Target, a PRC-barrel domain-containing protein from Halobacteria: MNTATIDDERIEERIENPEPKHLLRLREGRVIGVHTDSYDIIGRVTEEGELEVASDGEVGVIVSIYILLGGGESQFAYLIYSNDSLGEKMELNIVGPGGESEPLEGLEVVSDE

Starting nanobody: QVQLQESGGGLVQPGGSLRLSCAASGRTSSILLMSWFRQAPGKEREFVAVAPRGKDRTFYADSVQGRFTVSRDDAKNTVYLQMNSLKPEDTAVYYCAIKLFYSTGNGYDYWGQGTQVTVSS

Here is the predicted structure of the unmutated complex.
């Protein structure tokens, strides 16, 4: 079951086609909605992302989340921006047996109450 | 390219323990997931455990939960599998696999050649 939704009144910000700046400003503890072709996930940020530069010049941002709803058997995932010789990618990566990775299509930030 | 080399396999009696290692070499920056799979004769390869980047995010197949522990040493680009309370059904070739954070799509990017674990009396 890959569907979960957040009430509109609780959404502080709704972002289509997220950019690296949207990952970089996510703070630990924030609840977010994450949307891909296969997944509609509600998660909580557990590690904030920072710009990382690999030794071969690749740039990335990795945000860690704990899955509250919508991840099936998986309880952890990453939101990953990368830019290398093959181009830019913004993806959801699921921690699990399949090594699943899908383009990130939407991001919702839930208000602190 | 990344090369993976497993070690630590062998013959052990039921109830015994083994510790497997898998060292990654080559272009190893940005490893996201380090996993163990196994394949018994006549069966399909099955997932055993995964150690993602970050602490406390390990995930195990039900058949090994509580008996096996996966860990990684990022300074050495090495993943370990501590196997305790071994049973004959754990007999298999064990493979390590990795996924890089910039790879896309399902699956793991690089695989080792495997190490044999045999549990028999």
């Amino acid at each position: 079951m890959n569907t979960a939704t957040i009430d509109d009144e609780r959404i502080e910000e709704r972002i289509e086609n997220p950019e690296p700046k949207h990952l970089l400003r996510l703070r630990e503890g924030r609840v977010i909605g994450v949307h891909t072709d296969s997944y509609d996930i509600i998660g909580r940020v557990t590690e904030e992302g920072e710009l990382e530069v690999a030794s071969d010049g690749e740039v990335g941002v990795i945000v860690s989340i704990y899955i509250l709803l919508g991840g099936g058997e998986s309880q952890f995932a990453y939101l990953i921006y990368s830019n290398d010789s093959l181009g830019e990618k913004m993806e959801l990566n699921i921690v699990g047996p399949g090594g699943e990775s899908e383009p990130l299509e939407g991001l919702e930030v839930v208000s602190d109450e | 390219q990344v090369q993976l080399q497993e070690s630590g396999g062998g013959l052990v009696q039921p109830g015994g323990s083994l510790r497997l290692s898998c060292a990654a070499s080559g272009r190893t920056s940005s490893i996201l997931l380090m996993s163990w799979f196994r394949q018994a004769p006549g069966k399909e390869r099955e997932f055993v455990a995964v150690a993602p980047r970050g602490k406390d995010r390990t995930f195990y197949a039900d058949s090994v939960q509580g008996r096996f522990t996966v860990s990684r040493d990022d300074a050495k680009n090495t993943v370990y599998l501590q196997m305790n309370s071994l049973k004959p059904e754990d007999t298999a070739v064990y493979y390590c696999a990795i996924k890089l954070f910039y790879s896309t799509g399902n699956g793991y990017d690089y695989w080792g050649q495997g190490t044999q674990v045999t549990v028999s009396s």

The site is a stretch of the target's beta strands and neighbouring loops. The strands present Ile62, Phe76, Tyr78 and Ile80 alongside acidic residues such as Glu47 and Glu52, and a glycine-rich loop runs from Val95 to Glu100. Both chains are numbered sequentially, with no antibody numbering scheme, and every mutation is in the nanobody. All structures and outcomes here come from computer prediction, so real binding could differ.

The first design changes Gly107 to Ser and Tyr108 to Thr in CDR3, and it comes out far behind the starting nanobody in the prediction. Gly107 normally pairs backbone to backbone with target Gly98 and Gly99, while Tyr108 hydrogen bonds to the target's Gly96 backbone and rests on its Gly99. The mutant has no reliable placement. Such a close approach may need glycine, or Thr may be too short to replace the ring. Both mutations are dropped.

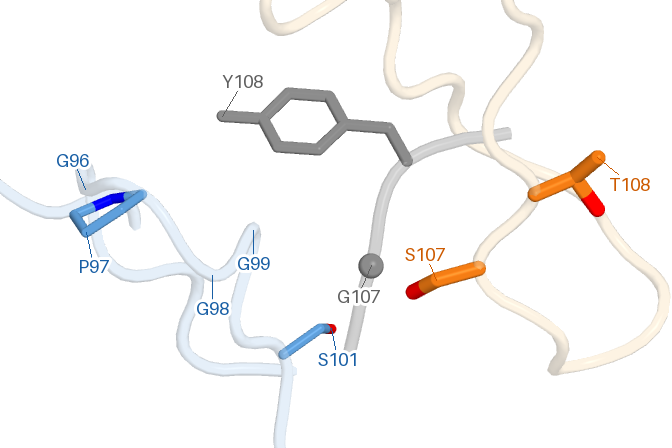
Gly107 to Ser and Tyr108 to Thr, laid onto the earlier pose beside target Gly96 to Gly99, with old side chains gray, new ones orange and the target blue. Dashes in these pictures mark polar contacts in a single prediction; the text follows the consensus of the predictions, so the two can differ.

Also in CDR3, Phe101 to Ile with Tyr102 to Asn outperforms the starting nanobody in silico. Phe101 spreads over target Gly60, Ile62, Ile80 and Ser82, whereas Ile sits on just the isoleucines, a natural aliphatic match. Tyr102 leans on target Glu58 and bonds through its backbone to target Lys89, while Asn hydrogen bonds to target Asp84 instead. Either mutation could supply the gain, which comes despite a lost salt bridge between nanobody Arg27 and target Asp56. This becomes the best design so far, and the next designs build on it.

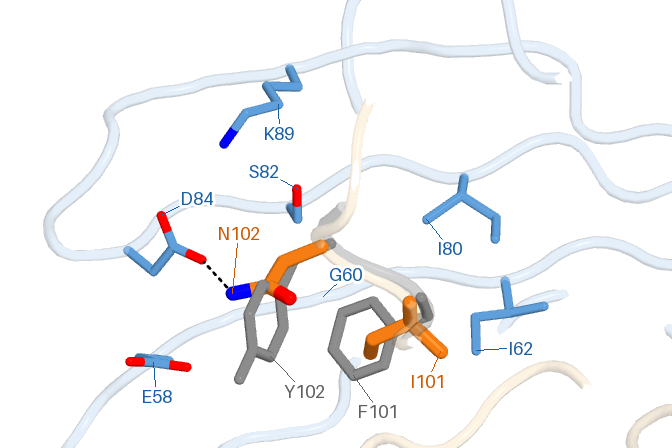
Phe101 to Ile and Tyr102 to Asn, with target Glu58, Ile62, Ile80, Asp84 and Lys89.

In CDR2, Arg53 to Trp plus Lys55 to Arg is predicted to diminish binding. Trp keeps the contact with target Ile62 and the backbone hydrogen bond to target Tyr78, and it lies against that tyrosine, but it cannot reproduce the salt bridge to target Glu52. Position 55 has no lasting contact with either side chain, so the missing charge pair is the likelier cause.

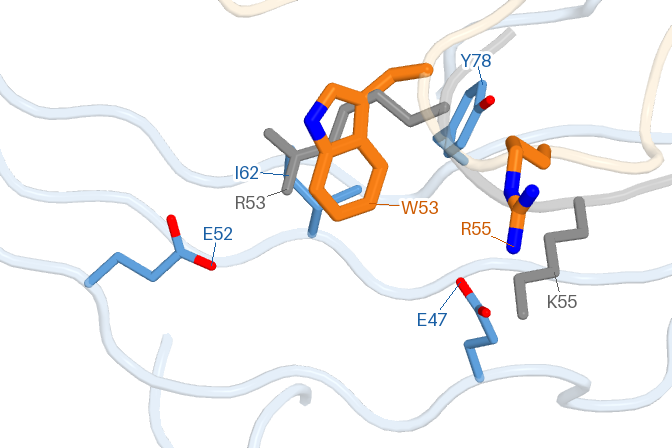
Arg53 to Trp and Lys55 to Arg, with target Glu47, Glu52, Ile62 and Tyr78.

Pairing Arg57 to Ile in CDR2 with Gly105 to Glu in CDR3 is expected to hurt badly. Ile still rests on target Phe76 but gives up the arginine's hydrogen bond to target Thr46 and salt bridge to target Glu47. Glu105 only grazes target Ser101, to which the glycine's backbone is bonded, and nanobody Thr104 slips off target Lys89 and Glu91. Both loops lose polar contacts, so the blame may be shared.

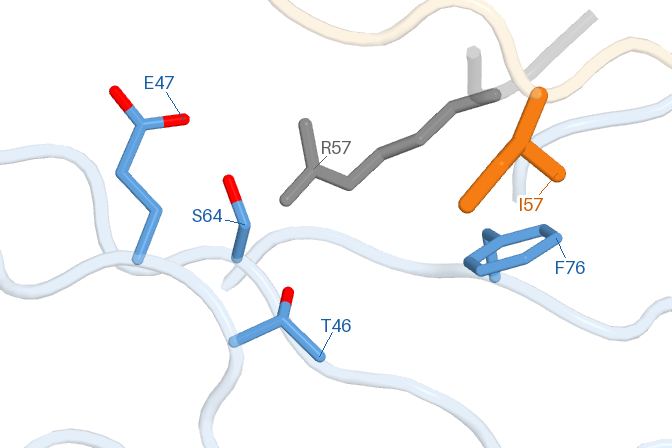
Arg57 to Ile, with target Thr46, Glu47, Ser64 and Phe76.

With Leu32 to Phe in CDR1 and Lys99 to Met in CDR3, the design underperforms heavily in silico. Leu32 normally nestles against target Tyr78, Ile80 and Asn93, and Lys99 donates a hydrogen bond to the backbone of target Gly99. Met has no amine for that job, and Phe may crowd the leucine's spot. No dependable complex emerges to show which matters more.

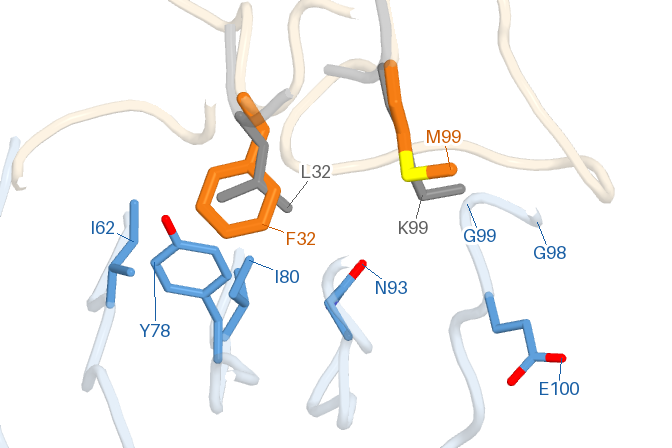
Leu32 to Phe and Lys99 to Met, laid onto the earlier pose near target Tyr78, Ile80, Asn93 and Gly99.

Arg57 to Asn on its own is predicted to be very damaging. The salt bridge to target Glu47 and the contact with target Phe76 disappear, although Asn hydrogen bonds to target Thr46, Glu47 and Ser64 and, through backbone, to target Tyr78. These new bonds look respectable, so the contacts do not readily explain the size of the drop.

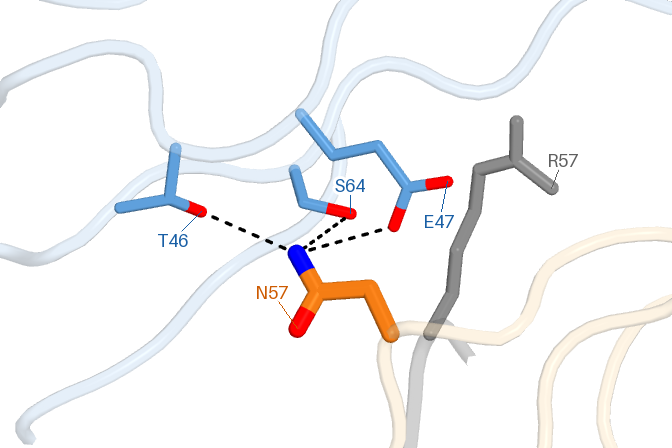
Arg57 to Asn, with the old binder laid onto the new pose near target Thr46, Glu47 and Ser64.

Leu32 to Phe combined with Arg53 to Ala lands far behind the best design so far in the prediction. Phe32 touches the same target residues as the leucine, namely Tyr78, Ile80 and Asn93. Ala53 has no persistent contact, forfeiting the arginine's links to target Glu52, Ile62 and Tyr78. That points toward position 53, though it does not clear Phe32.

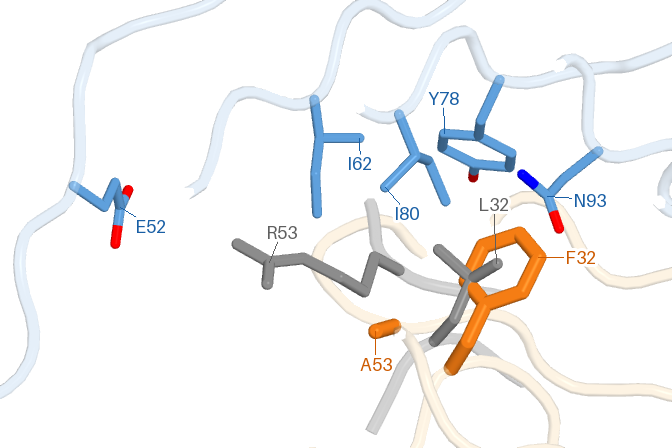
Leu32 to Phe and Arg53 to Ala, with target Glu52, Ile62, Tyr78, Ile80 and Asn93.

Changing Asp56 to Arg in CDR2 is predicted to diminish binding sharply. The aspartate only brushes target Phe76, while Arg reaches the backbone of target Glu48 and Ile62, and the whole nanobody shifts. Its Leu32 leaves target Tyr78 and Asn93, and its Pro52 leaves target Val95. Adding positive charge near an acidic surface sounds sensible, but here it seems to pull the binder out of register.

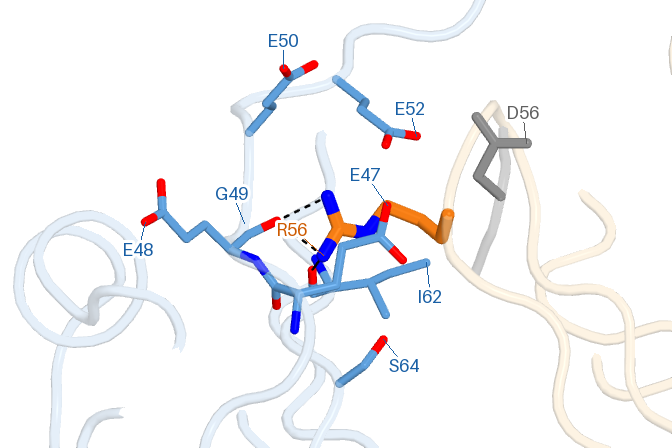
Asp56 to Arg, with the old binder laid onto the new pose near target Glu47, Glu48, Glu52 and Ile62.

Gly54 to Ile together with Phe59 to Asp, both in CDR2, is expected to hurt a great deal. Gly54 has no regular partner, but Phe59 lies on target Pro97, a favourable ring-on-ring arrangement that a small charged side chain cannot copy. A branched residue at 54 might also strain the loop. The model finds no convincing placement, so both ideas remain inferences.

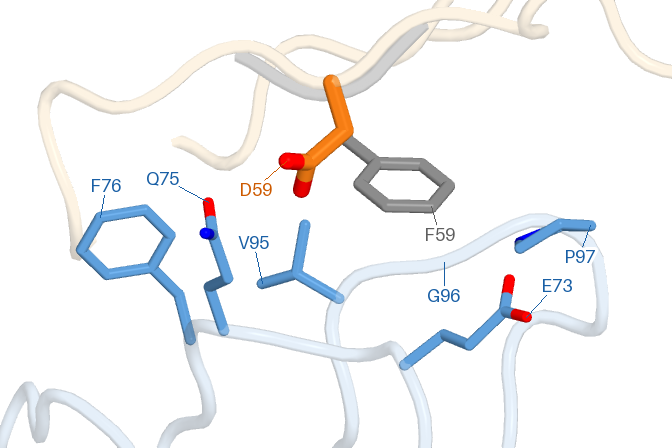
Phe59 to Asp, laid onto the earlier pose near target Glu73, Phe76, Val95 and Pro97.

The design with Pro52 to Tyr in CDR2 and Thr104 to Gln in CDR3 underperforms by a wide margin in silico. Pro52 fits against target Tyr78 and Val95, and Thr104 against target Lys89 and Glu91. Both replacements are larger and may not fit, though the mutant's position is too uncertain to confirm a clash.

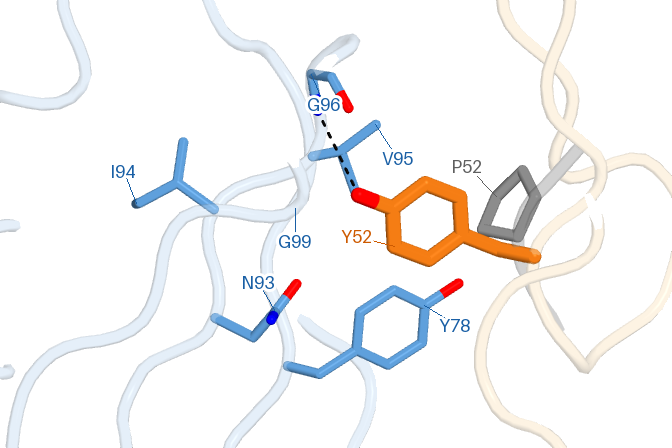
Pro52 to Tyr, with target Tyr78, Asn93, Val95 and Gly96.

Gly105 to Gln and Asn106 to Leu, neighbours in CDR3, are predicted to be highly damaging together. The glycine's backbone normally bonds to target Ser101, and the asparagine lies against target Glu100. A side chain at 105 could disturb the turn, and leucine is a poor companion for a carboxylate. No trustworthy arrangement is found for this mutant.

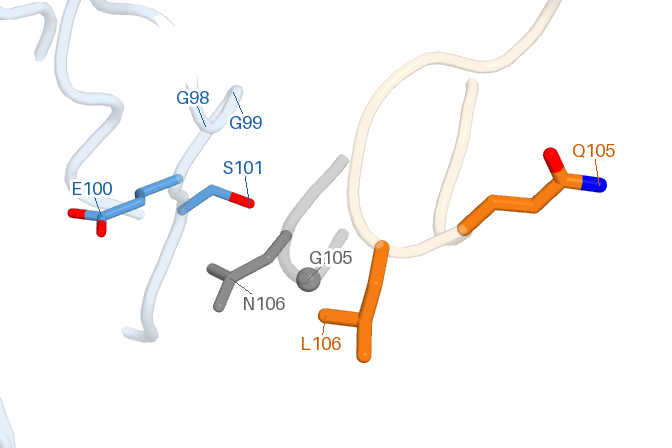
Gly105 to Gln and Asn106 to Leu, laid onto the earlier pose beside target Gly98 to Ser101.

Pro52 to Met alone comes out far behind in the prediction. The proline's snug fit on target Tyr78 and Val95 gives way to a complex the model cannot settle. Met is hydrophobic and flexible, so the likely trouble is its length, which would fit the Tyr52 result too.

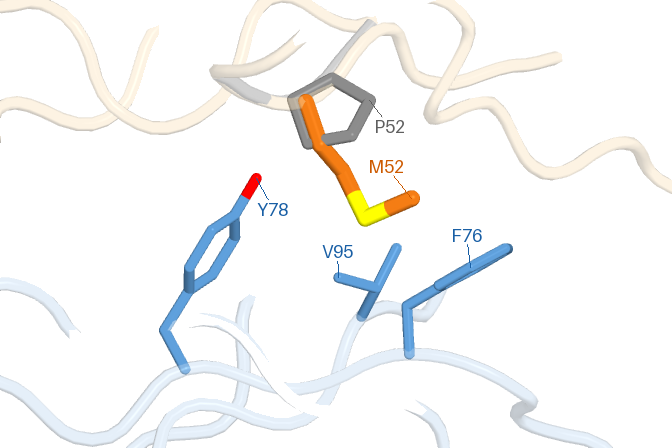
Pro52 to Met, with target Phe76, Tyr78 and Val95.

For Arg57 to Glu with Gly105 to Leu, predicted binding falls steeply. Glu57 stays on target Phe76 but loses the bonds to target Thr46 and Glu47, and it brings negative charge to an acidic area. Leu105 keeps only a glancing touch on target Ser101, and nanobody Thr104 loses target Glu91. Every replacement of Gly105 so far has fared poorly, though always alongside another mutation.

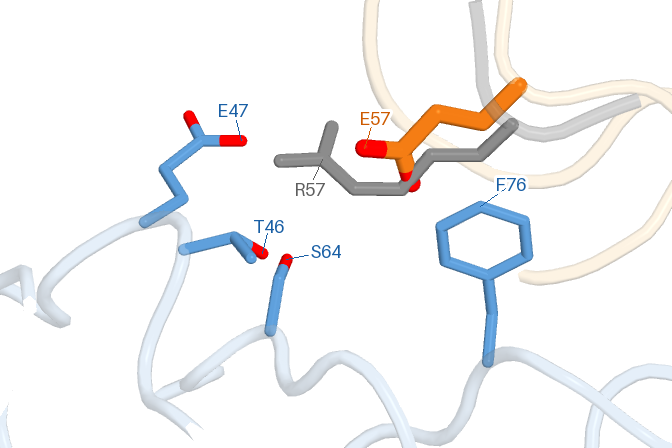
Arg57 to Glu, with target Thr46, Glu47, Ser64 and Phe76.

Leu32 to Ile plus Arg53 to Tyr underperforms the best design so far in silico. Ile32 retains the leucine's partners and adds target Ile62. Tyr53 behaves like Trp did, holding target Ile62 and Tyr78 without the salt bridge to target Glu52. The designs with an aromatic at 53 lose less than the one with Ala, which suggests that both bulk and charge count there.

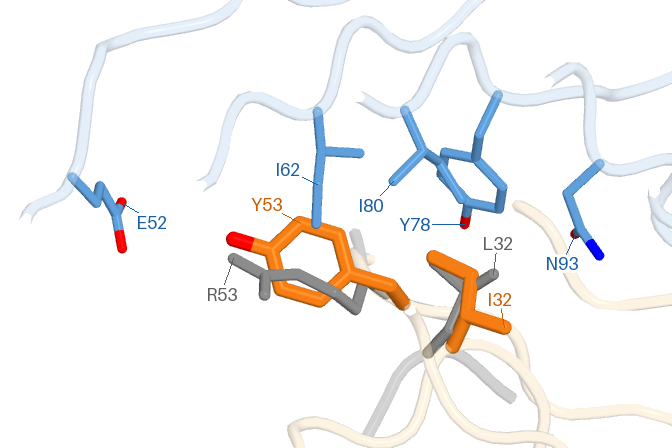
Leu32 to Ile and Arg53 to Tyr, with target Glu52, Ile62, Tyr78, Ile80 and Asn93.

The single mutation Asn102 to Ser is expected to hurt. Asn rests on target Asp84 and hydrogen bonds to it, whereas Ser makes only faint contact with target Asp84 and Lys89. Being polar is apparently not enough, and the side chain also needs the reach.

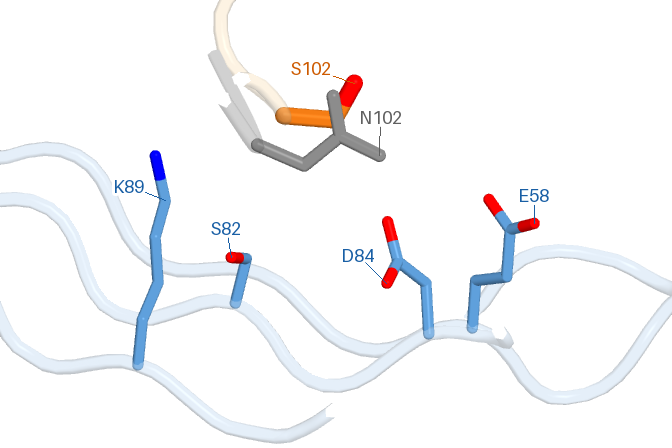
Asn102 to Ser, with target Glu58, Ser82, Asp84 and Lys89.

Lys99 to Tyr with Gly105 to Ser is predicted to diminish binding severely. The original residues bond to the target's Gly99 backbone and Ser101 respectively, and the mutant has no well-defined position. A stiff ring probably cannot follow the lysine's path to that backbone, and even serine may be unwelcome at 105.

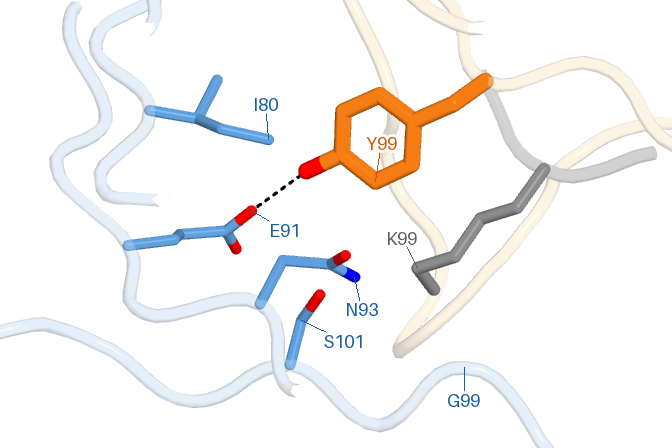
Lys99 to Tyr, with target Ile80, Glu91, Asn93, Gly99 and Ser101.

When Asp56 to Tyr is joined by Gly107 to Ile, the design trails far behind in the prediction. Asp56 has just its light touch on target Phe76 to lose, but Gly107 supplies the backbone pairing with target Gly98 and Gly99. A branched side chain could obstruct that pairing, and bulk at 56 may add to the problem. Again the model cannot place the nanobody with confidence.

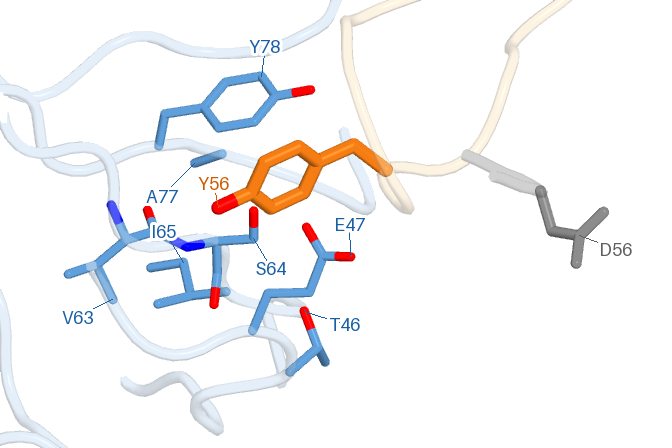
Asp56 to Tyr, laid onto the earlier pose near target Thr46, Glu47, Ser64 and Tyr78.

Pro52 to Ala with Arg57 to Asn is predicted to be advantageous. Ala keeps the proline's contacts with target Tyr78 and Val95. Asn57 gives up the arginine's bonds to target Thr46 and Glu47, but this time it stays on target Phe76 and hydrogen bonds to target Tyr78. Nanobody Val50 and Phe59 also gain contact with target Gly96, although Thr104 loses target Glu91 and framework Asp62 comes near the like-charged target Glu73.

Asn57 does badly beside Pro52, so the change to Ala is what turns the result around, perhaps by letting CDR2 settle differently. Ala52 is not tested alone, so whether Asn57 adds anything is unknown. Both mutations carry forward in the new best design so far.

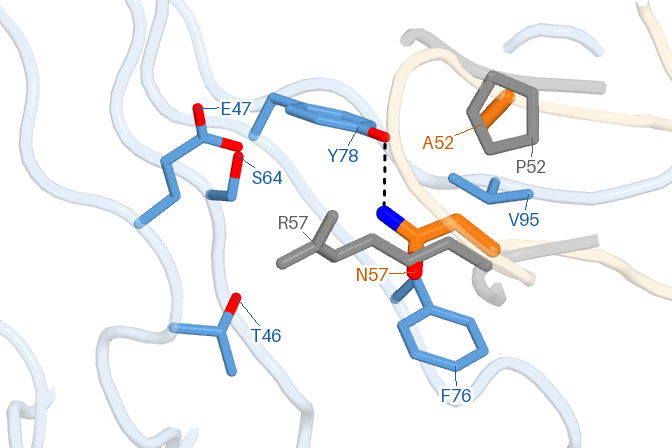
Pro52 to Ala and Arg57 to Asn, with target Thr46, Glu47, Phe76, Tyr78 and Val95.

On that background, Ala52 to Gly is predicted to boost binding. Gly hardly touches target Tyr78 and Val95 itself, but nanobody Val50 now meets target Val95 and Arg53 lies against target Tyr78. Gly105 also gains a backbone-to-backbone bond with target Ser101. Removing the side chain seems to let the neighbours close in, consistent with the poor showing of Met and Tyr here. The mutation is kept.

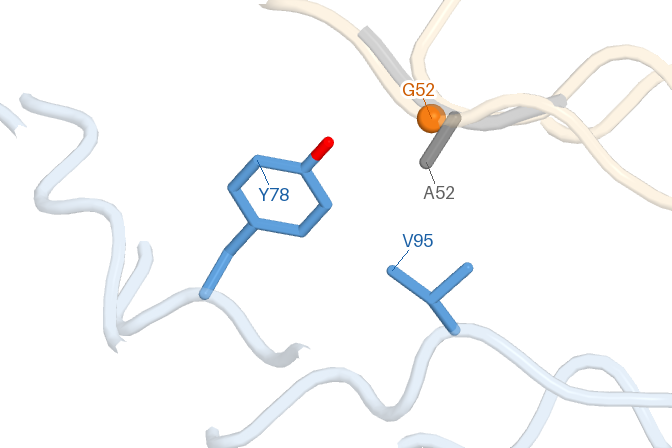
Ala52 to Gly, with target Tyr78 and Val95.

That design is the best overall. It carries Pro52 to Gly, Arg57 to Asn, Phe101 to Ile and Tyr102 to Asn, has a confidently modelled interface, and far outperforms the starting nanobody in silico.

Its sequence is: QVQLQESGGGLVQPGGSLRLSCAASGRTSSILLMSWFRQAPGKEREFVAVAGRGKDNTFYADSVQGRFTVSRDDAKNTVYLQMNSLKPEDTAVYYCAIKLINSTGNGYDYWGQGTQVTVSS

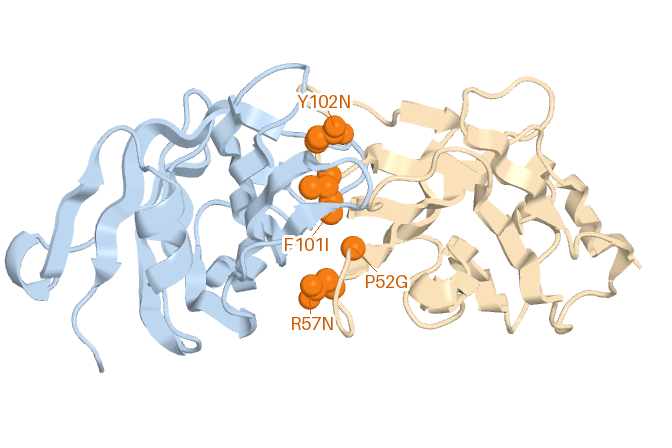
The whole final complex, with the target pale blue, the nanobody pale orange and the side chains that differ from the start as orange spheres.

On the target's strands, the predictions favor compact aliphatic side chains, with nanobody Leu32 and Ile101 covering the patch around target Ile62, Tyr78 and Ile80. Position 52 does best as glycine, leaving room for its neighbours. Arg53 offers both packing and a charge for target Glu52, and Asn102 has the reach to bond with target Asp84. Asn57 suits target Phe76 and Tyr78, but is favored only with a small residue at 52.

Along the target's glycine-rich loop, the predictions favor keeping Phe47 and Phe59 on target Pro97, Lys99 and Tyr108 as hydrogen bond donors to the target backbone, and glycines at 105 and 107 for close backbone pairing. Most of that evidence comes from paired mutations or from contacts alone, so it is less certain residue by residue. The changes they disfavor are bulk at 52 or 56, loss of the charge at 53, a shorter side chain at 102, and side chains on those CDR3 glycines.